The target is a carboxymuconolactone decarboxylase family protein from Actinomycetes.

Target sequence: MTERRMNLSEVTPEVYGAMRELERSIQRELERVGVEPEVYELVKIRTSQLNGCAFCLDMHLADSRRLGIAQQRLDLLPAWREVAVYSERERAALELAEAITLVGESHVDDEVWRRVRGVLSEAEAAALTWAAAGINTWNRLAITSRAQPPERPE

The starting design, an 87-residue helical minibinder: SDEERLRGILRFLAGEFEEALEEDAPISELSQVVYDFYNAVQNWLEDTGSTNPENIAIREDLAAAYEASETAEEIAAAIRESLRKHL

Folding the sequences together gives this model.
Amino acid sequence: MTERRMNLSEVTPEVYGAMRELERSIQRELERVGVEPEVYELVKIRTSQLNGCAFCLDMHLADSRRLGIAQQRLDLLPAWREVAVYSERERAALELAEAITLVGESHVDDEVWRRVRGVLSEAEAAALTWAAAGINTWNRLAITSRAQPPERPE
Amino acid sequence: SDEERLRGILRFLAGEFEEALEEDAPISELSQVVYDFYNAVQNWLEDTGSTNPENIAIREDLAAAYEASETAEEIAAAIRESLRKHL
Repeated sequence: MTERRMNLSEVTPEVYGAMRELERSIQRELERVGVEPEVYELVKIRTSQLNGCAFCLDMHLADSRRLGIAQQRLDLLPAWREVAVYSERERAALELAEAITLVGESHVDDEVWRRVRGVLSEAEAAALTWAAAGINTWNRLAITSRAQPPERPE
Repeated sequence: SDEERLRGILRFLAGEFEEALEEDAPISELSQVVYDFYNAVQNWLEDTGSTNPENIAIREDLAAAYEASETAEEIAAAIRESLRKHL
């Protein structure tokens, strides 16, 4: 049903490569400051849900399952505020990522920032700011190019 | 030729995959390379209209190998074998 558009890695290989290098730097920074890989995966999933990026969502869910993130925590992400299955650190990361994703709504206002900084260090918040911006960029690239996830055998 | 372009795509992405392994990349980076592989082959199939079973098998083998793998080591082994089979 969905028609192919373009493959950015083929059409713009140098720019795409630079984006991959940026992603590597973001991952190294998250590791350096102590943000857990599970937190990054939850941020990527939630951001991908908000932007409606099926390609990224499929990938991050597969990675999350391989990391052993409990299925309930993956399933309930759209309602994370309503349930007690996320740590204080996870909740702070999710709030920051949502605010960055929905930047036009609140401009990541001072109330959001205060709550985030009440839980996360400046270094952690900085790394997660890059992470949220990065996944938003990936979402836009995938959606624009109409990238498709692999079909899974039943 | 269309076939030479496909082989070029596969060789380029194989290089990216080996680079990621040399850097001890996390499983999420390996996943991204695999998804890029899948999309490049899919786009080639759509561009060319190829119905050649060998070309279709490249896409199917990548998807199956990735889905069956649980760890970074398993992904690496399965993808290397898939590439060896088709290159």

The site on the target combines nonpolar side chains, including F55, M59, A147 and P150, with charged ones such as R4, E10, R20, R24, R66 and R152. All structures and binding outcomes here are predictions, with no measurements behind them. Each variant is made from the running best and compared with it.

## Variant 1: D36M

Binder D36, in helix 2, lies against target Y16 and hydrogen-bonds to it. Does D36M make the predicted association less stable?

Result: Yes, far less stable. No reliable bound arrangement emerges, which suggests that this position needs a polar group that methionine lacks.

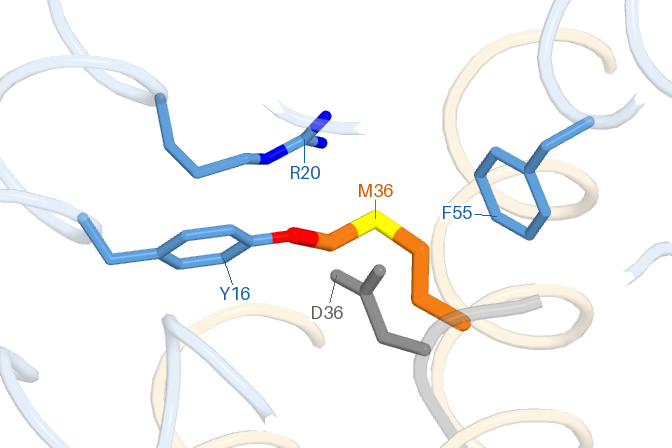
D36M near target Y16, R20 and F55, with the old side chain gray, the new one orange and target residues blue. Throughout, dashed lines are the polar contacts of just the one model drawn; the text follows the consensus of the predictions, so the two can differ.

## Variant 2: E19K

Binder E19, in helix 1, forms a salt bridge with target R24. Claim: the E19K variant and the running best are predicted to bind about equally. True or false?

Result: False; the variant is predicted to bind better and becomes the running best. K19 only grazes target E21 and R24, while binder F12 gains contact with target S9. The bridge seems dispensable, though the contacts do not clearly explain the gain.

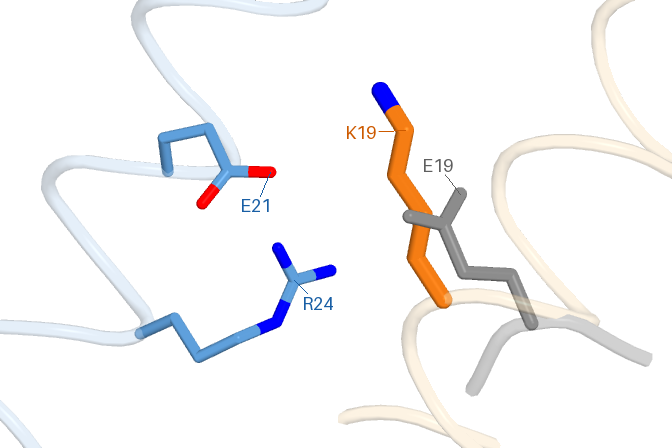
E19K beside target E21 and R24.

## Variant 3: N39E

Binder N39, in helix 2, hydrogen-bonds to target R4 and touches A147. True or false: N39E weakens predicted binding.

Result: False; predicted binding barely shifts, and N39 stays. Glutamate keeps target A147, forms a salt bridge with R4, and reaches F55 and the Q148 backbone. Losses elsewhere may offset these gains.

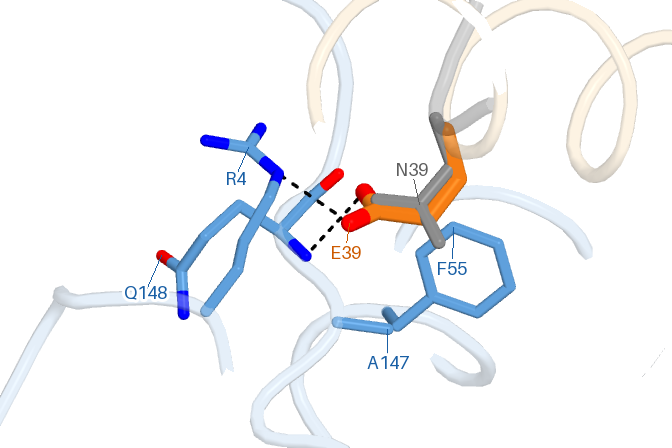
N39E among target R4, F55, A147 and Q148.

## Variant 4: I27K

Binder I27, in helix 2, rests against target D63 and R66. After I27K, is the binder expected to bind more or less avidly?

Result: Less avidly, by prediction. Lysine still touches target R66, but brings two positive charges together, the likely cost.

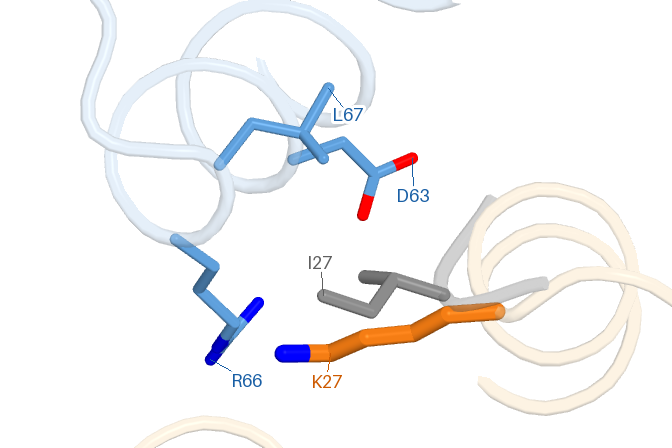
I27K near target D63, R66 and L67.

## Variant 5: S31E+V33D+Y38I+N39Y

In binder helix 2, S31 hydrogen-bonds to target D63, V33 grazes target R20, Y38 rests on target P150, and N39 contacts target R4 and A147. What's the predicted verdict on S31E+V33D+Y38I+N39Y?

Result: Unfavorable, with far weaker predicted binding and no dependable placement of the binder. An acid near target D63 or the lost ring on P150 could contribute, but no mutation can be singled out.

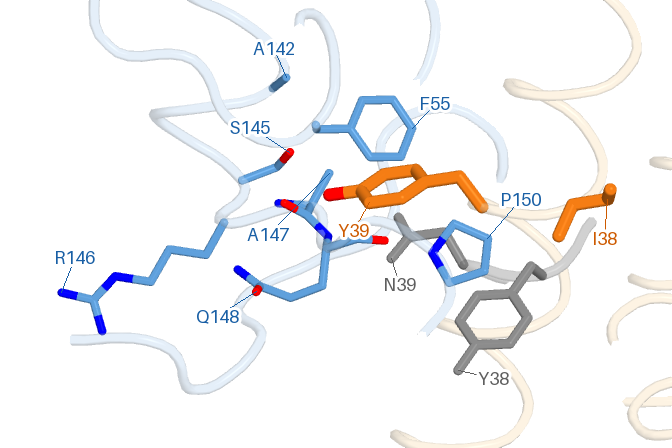
N39Y and Y38I, overlaid on the earlier design's pose, near target F55, A147, Q148 and P150.

## Variant 6: E67Y

Binder E67, in helix 3, makes a salt bridge with target R152. Does E67Y destabilize the modelled complex?

Result: Yes, the modelled association becomes less stable. Tyrosine hydrogen-bonds to target D58 and the P150 backbone, but the bridge goes, as do helix 1 contacts with target S9 and E10. The new bonds apparently cannot compensate.

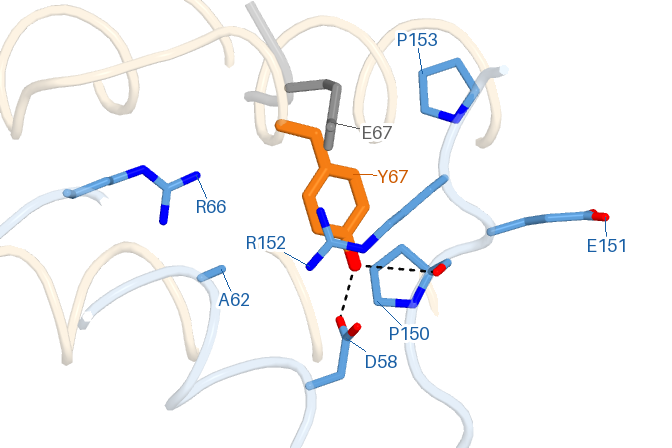
E67Y among target D58, P150, R152 and P153.

## Variant 7: E3Q+E23D+I75R+H86Y

Binder E23, in helix 1, touches target R24 and pairs with R28; binder I75, in helix 4, touches target R66. Binder E3 and H86 make no lasting contact. Claim: E3Q+E23D+I75R+H86Y leaves predicted binding about the same. True or false?

Result: False; predicted binding is far worse. Binder D23 pairs with target R24 but nears target E21, and binder R75 approaches target R66. Like-charge repulsion is plausible, though this variant alone cannot assign blame.

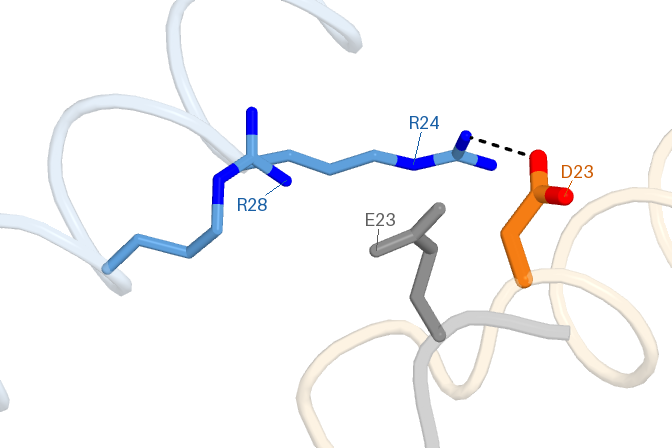
E23D beside target R24 and R28.

## Variant 8: A40Q

Binder A40, in helix 2, just brushes target N7. True or false: A40Q is predicted to make a weaker binder.

Result: True, far weaker by prediction. Glutamine hydrogen-bonds to target N7 and S9, yet binder I9 loses target E10, and binder Y35 loses its bond to target R152. The longer side chain may shift the whole binder.

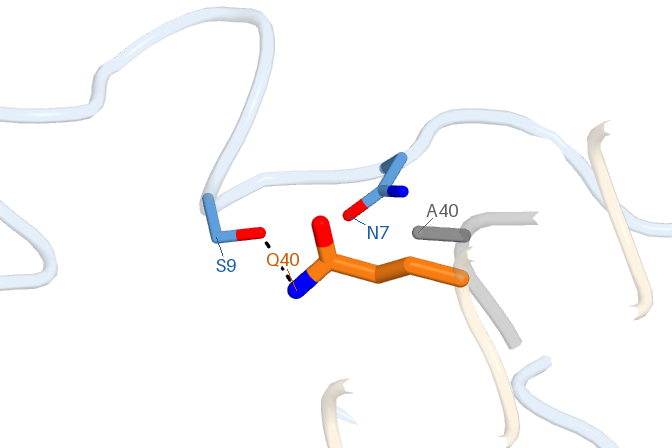
A40Q beside target N7 and S9.

## Variant 9: Y35N

Binder Y35, in helix 2, nestles among target F55, D58, M59, P149 and P150, hydrogen-bonding to D58 and R152. After Y35N, is computed binding more or less avid?

Result: Computed binding is less avid. Asparagine retains only target F55 and M59, and is probably too short to span what the ring and hydroxyl cover.

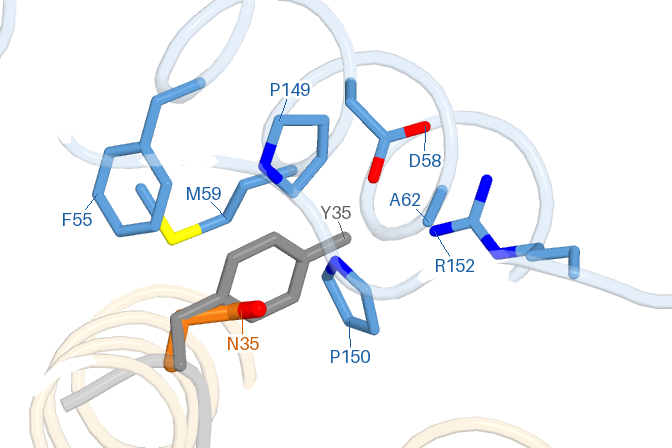
Y35N among target F55, D58, M59, P150 and R152.

## Variant 10: I9Y

Binder I9, in helix 1, leans on target E10. What's the predicted verdict on I9Y?

Result: Unfavorable, with weaker predicted binding. Tyrosine adds contact with target N7 and a hydrogen bond to S9, but binder F12 loses target S9 and P13. The added bulk may displace that neighbor.

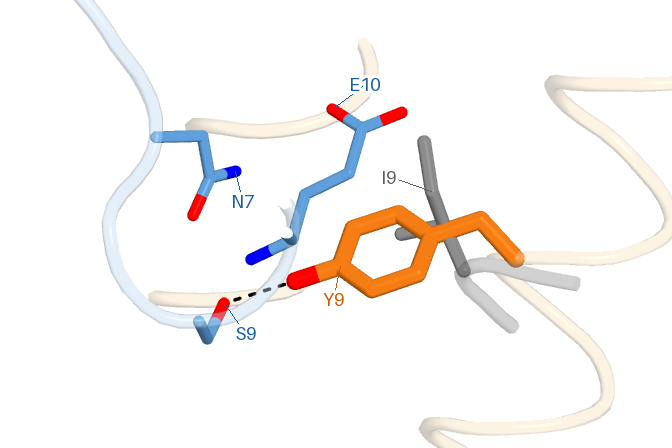
I9Y near target N7, S9 and E10.

## Variant 11: L13M

Binder L13, in helix 1, has no consistent contact with the target. Does L13M make the predicted association less stable?

Result: No, it is predicted to be more stable, and L13M joins E19K in the running best. Methionine makes no consistent contact either, although binder S31 now meets target M59. The benefit may be indirect; the contacts leave it unexplained.

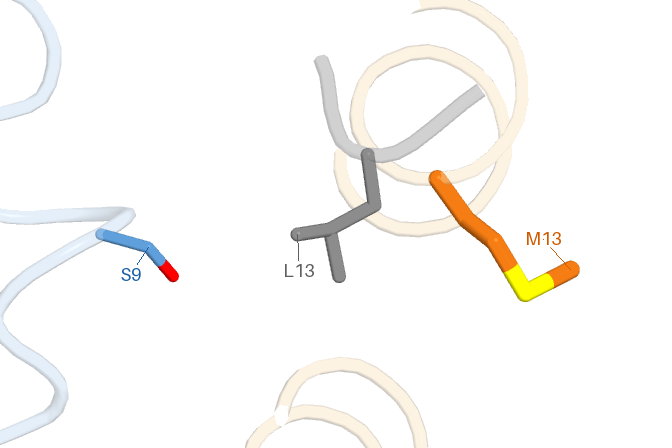
L13M near target S9.

## Variant 12: E46V

Binder E46, in helix 2, lies along target R4 and forms a salt bridge with it. Claim: the E46V variant matches the running best in predicted binding. True or false?

Result: False; it is predicted to bind worse. Short, uncharged valine hardly reaches target R4, so the lost pairing is the likely cause.

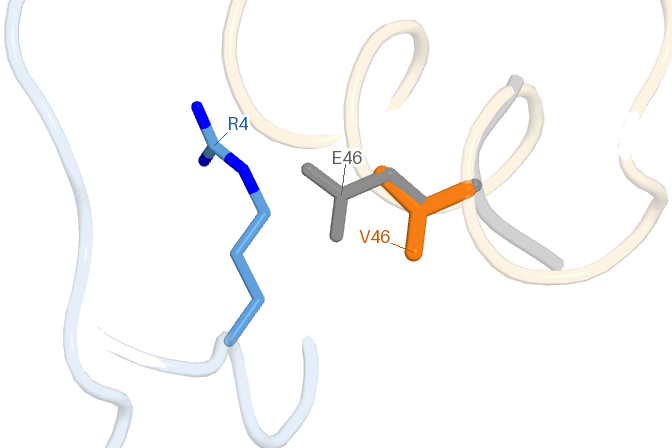
E46V beside target R4.

## Variant 13: I9R

Binder I9 still rests on target E10. True or false: I9R weakens modelled binding.

Result: True, modelled binding becomes far weaker. Arginine forms a salt bridge with target E10, but binder R5 loses its own, and binder F12 again loses target S9. As with tyrosine, a larger residue seems to disturb its neighbors.

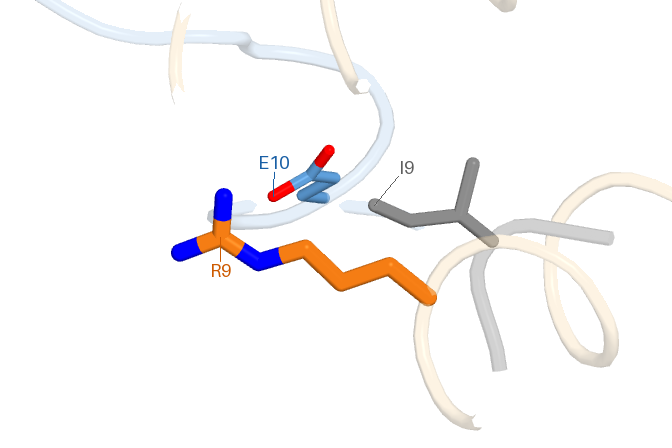
I9R beside target E10.

## Variant 14: E23D

Binder E23 touches target R24 and pairs with R28. After E23D alone, is expected binding more or less avid?

Result: Apparently neither; predicted binding looks unchanged, and E23 stays. Aspartate pairs with target R24 instead, seemingly an even trade. This points to the other mutations, perhaps I75R, for the loss in variant 7.

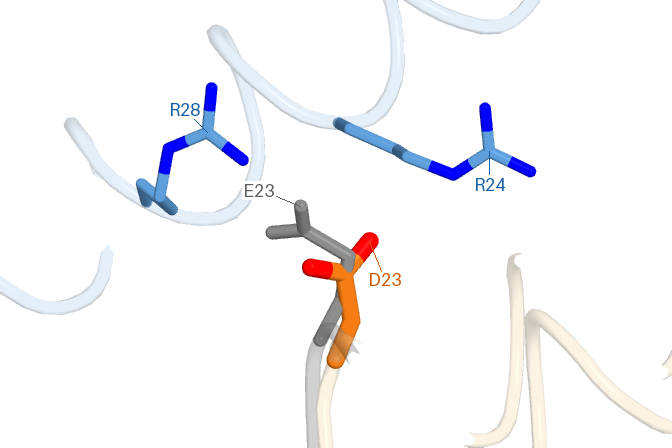
E23D with target R24 and R28.

## Variant 15: E29D+Q32D+D36E+N39F

In binder helix 2, E29 pairs with target R20 and R24, and Q32 touches target R20 and M59. Binder D36 bonds to target Y16 and R20, while binder N39 meets target A147 and the Q148 backbone. What's the predicted verdict on E29D+Q32D+D36E+N39F?

Result: Favorable, with stronger predicted binding, so all four are kept. Binder F39 sits against target N7, F55 and A147, and binder E36 preserves both polar links. Binder D29 bonds to target R20 and Q27, and binder D32 keeps target M59, although these aspartates approach the target's acidic E23 and D63, respectively. Aromatic packing may help outweigh that repulsion, but no mutation's contribution is isolated.

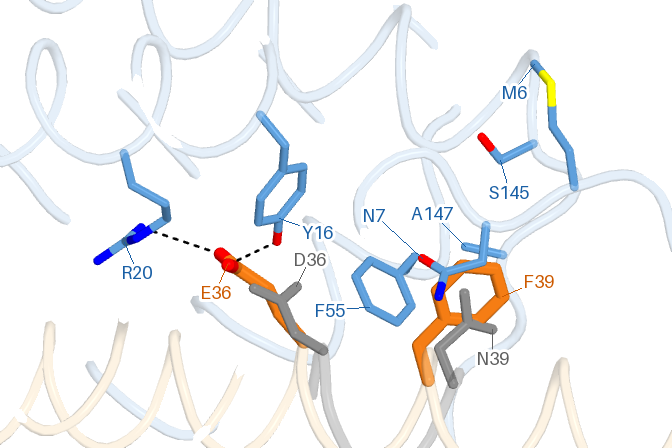
N39F and D36E among target N7, Y16, R20, F55 and A147.

## Variant 16: R84E

Binder R84, in helix 4, makes no sustained contact with the target. Does R84E make the computed association less stable?

Result: Yes, the computed association is less stable. E84 also lacks a sustained contact, yet binder E36 loses its bridge to target R20 amid other gains and losses. No direct contact explains the outcome.

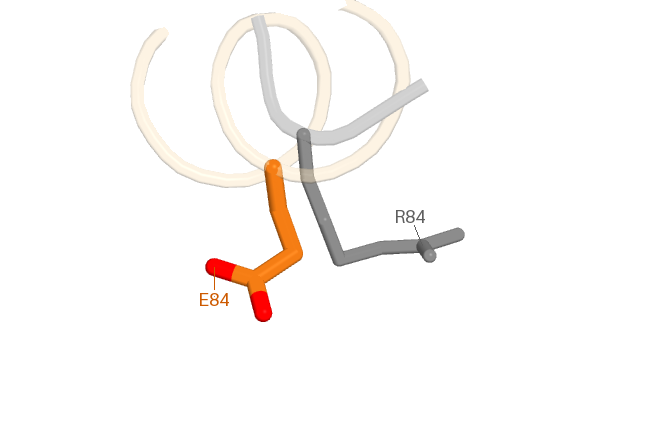
R84E, with no target residue close enough to draw.

## What the target wants

The overall best is variant 15, carrying L13M+E19K+E29D+Q32D+D36E+N39F. It is predicted to bind far better than the start, with a confidently modelled interface.

Final sequence: SDEERLRGILRFMAGEFEKALEEDAPISDLSDVVYEFYFAVQNWLEDTGSTNPENIAIREDLAAAYEASETAEEIAAAIRESLRKHL

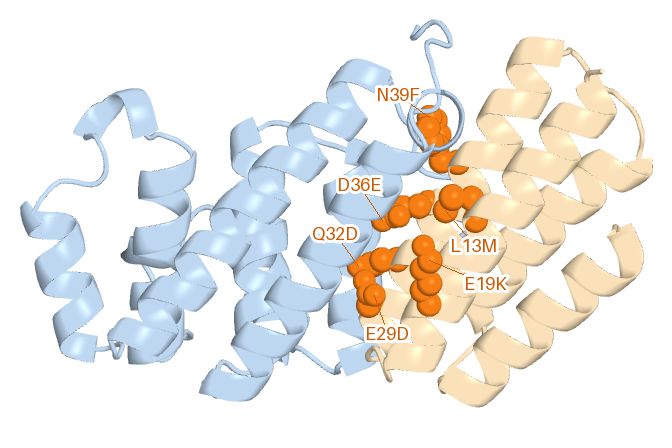
The final complex, with the target pale blue, the binder pale orange and side chains that differ from the start as orange spheres.

The predictions favor an interface carried by binder helix 2. Its aromatic residues cover the nonpolar surface: Y35 spans target F55, M59 and P150 while bonding to target D58, Y38 meets target P150, and F39 meets target F55 and A147. The support for F39 comes only from a combined variant.

They also favor acids facing the target's arginines: binder positions 29 and 36 at R20, 46 at R4, and 67 at R152, with position 36 also bonding to target Y16. Either acid serves at binder position 23. Elsewhere in helix 1, they prefer compact I9, along with M13 and K19 for less obvious reasons.

The predictions argue against larger side chains at binder positions 9 and 40, a nonpolar residue at 36, a short one at 35, and positive charge beside target R66. A new hydrogen bond or salt bridge is best judged together with the contacts it displaces.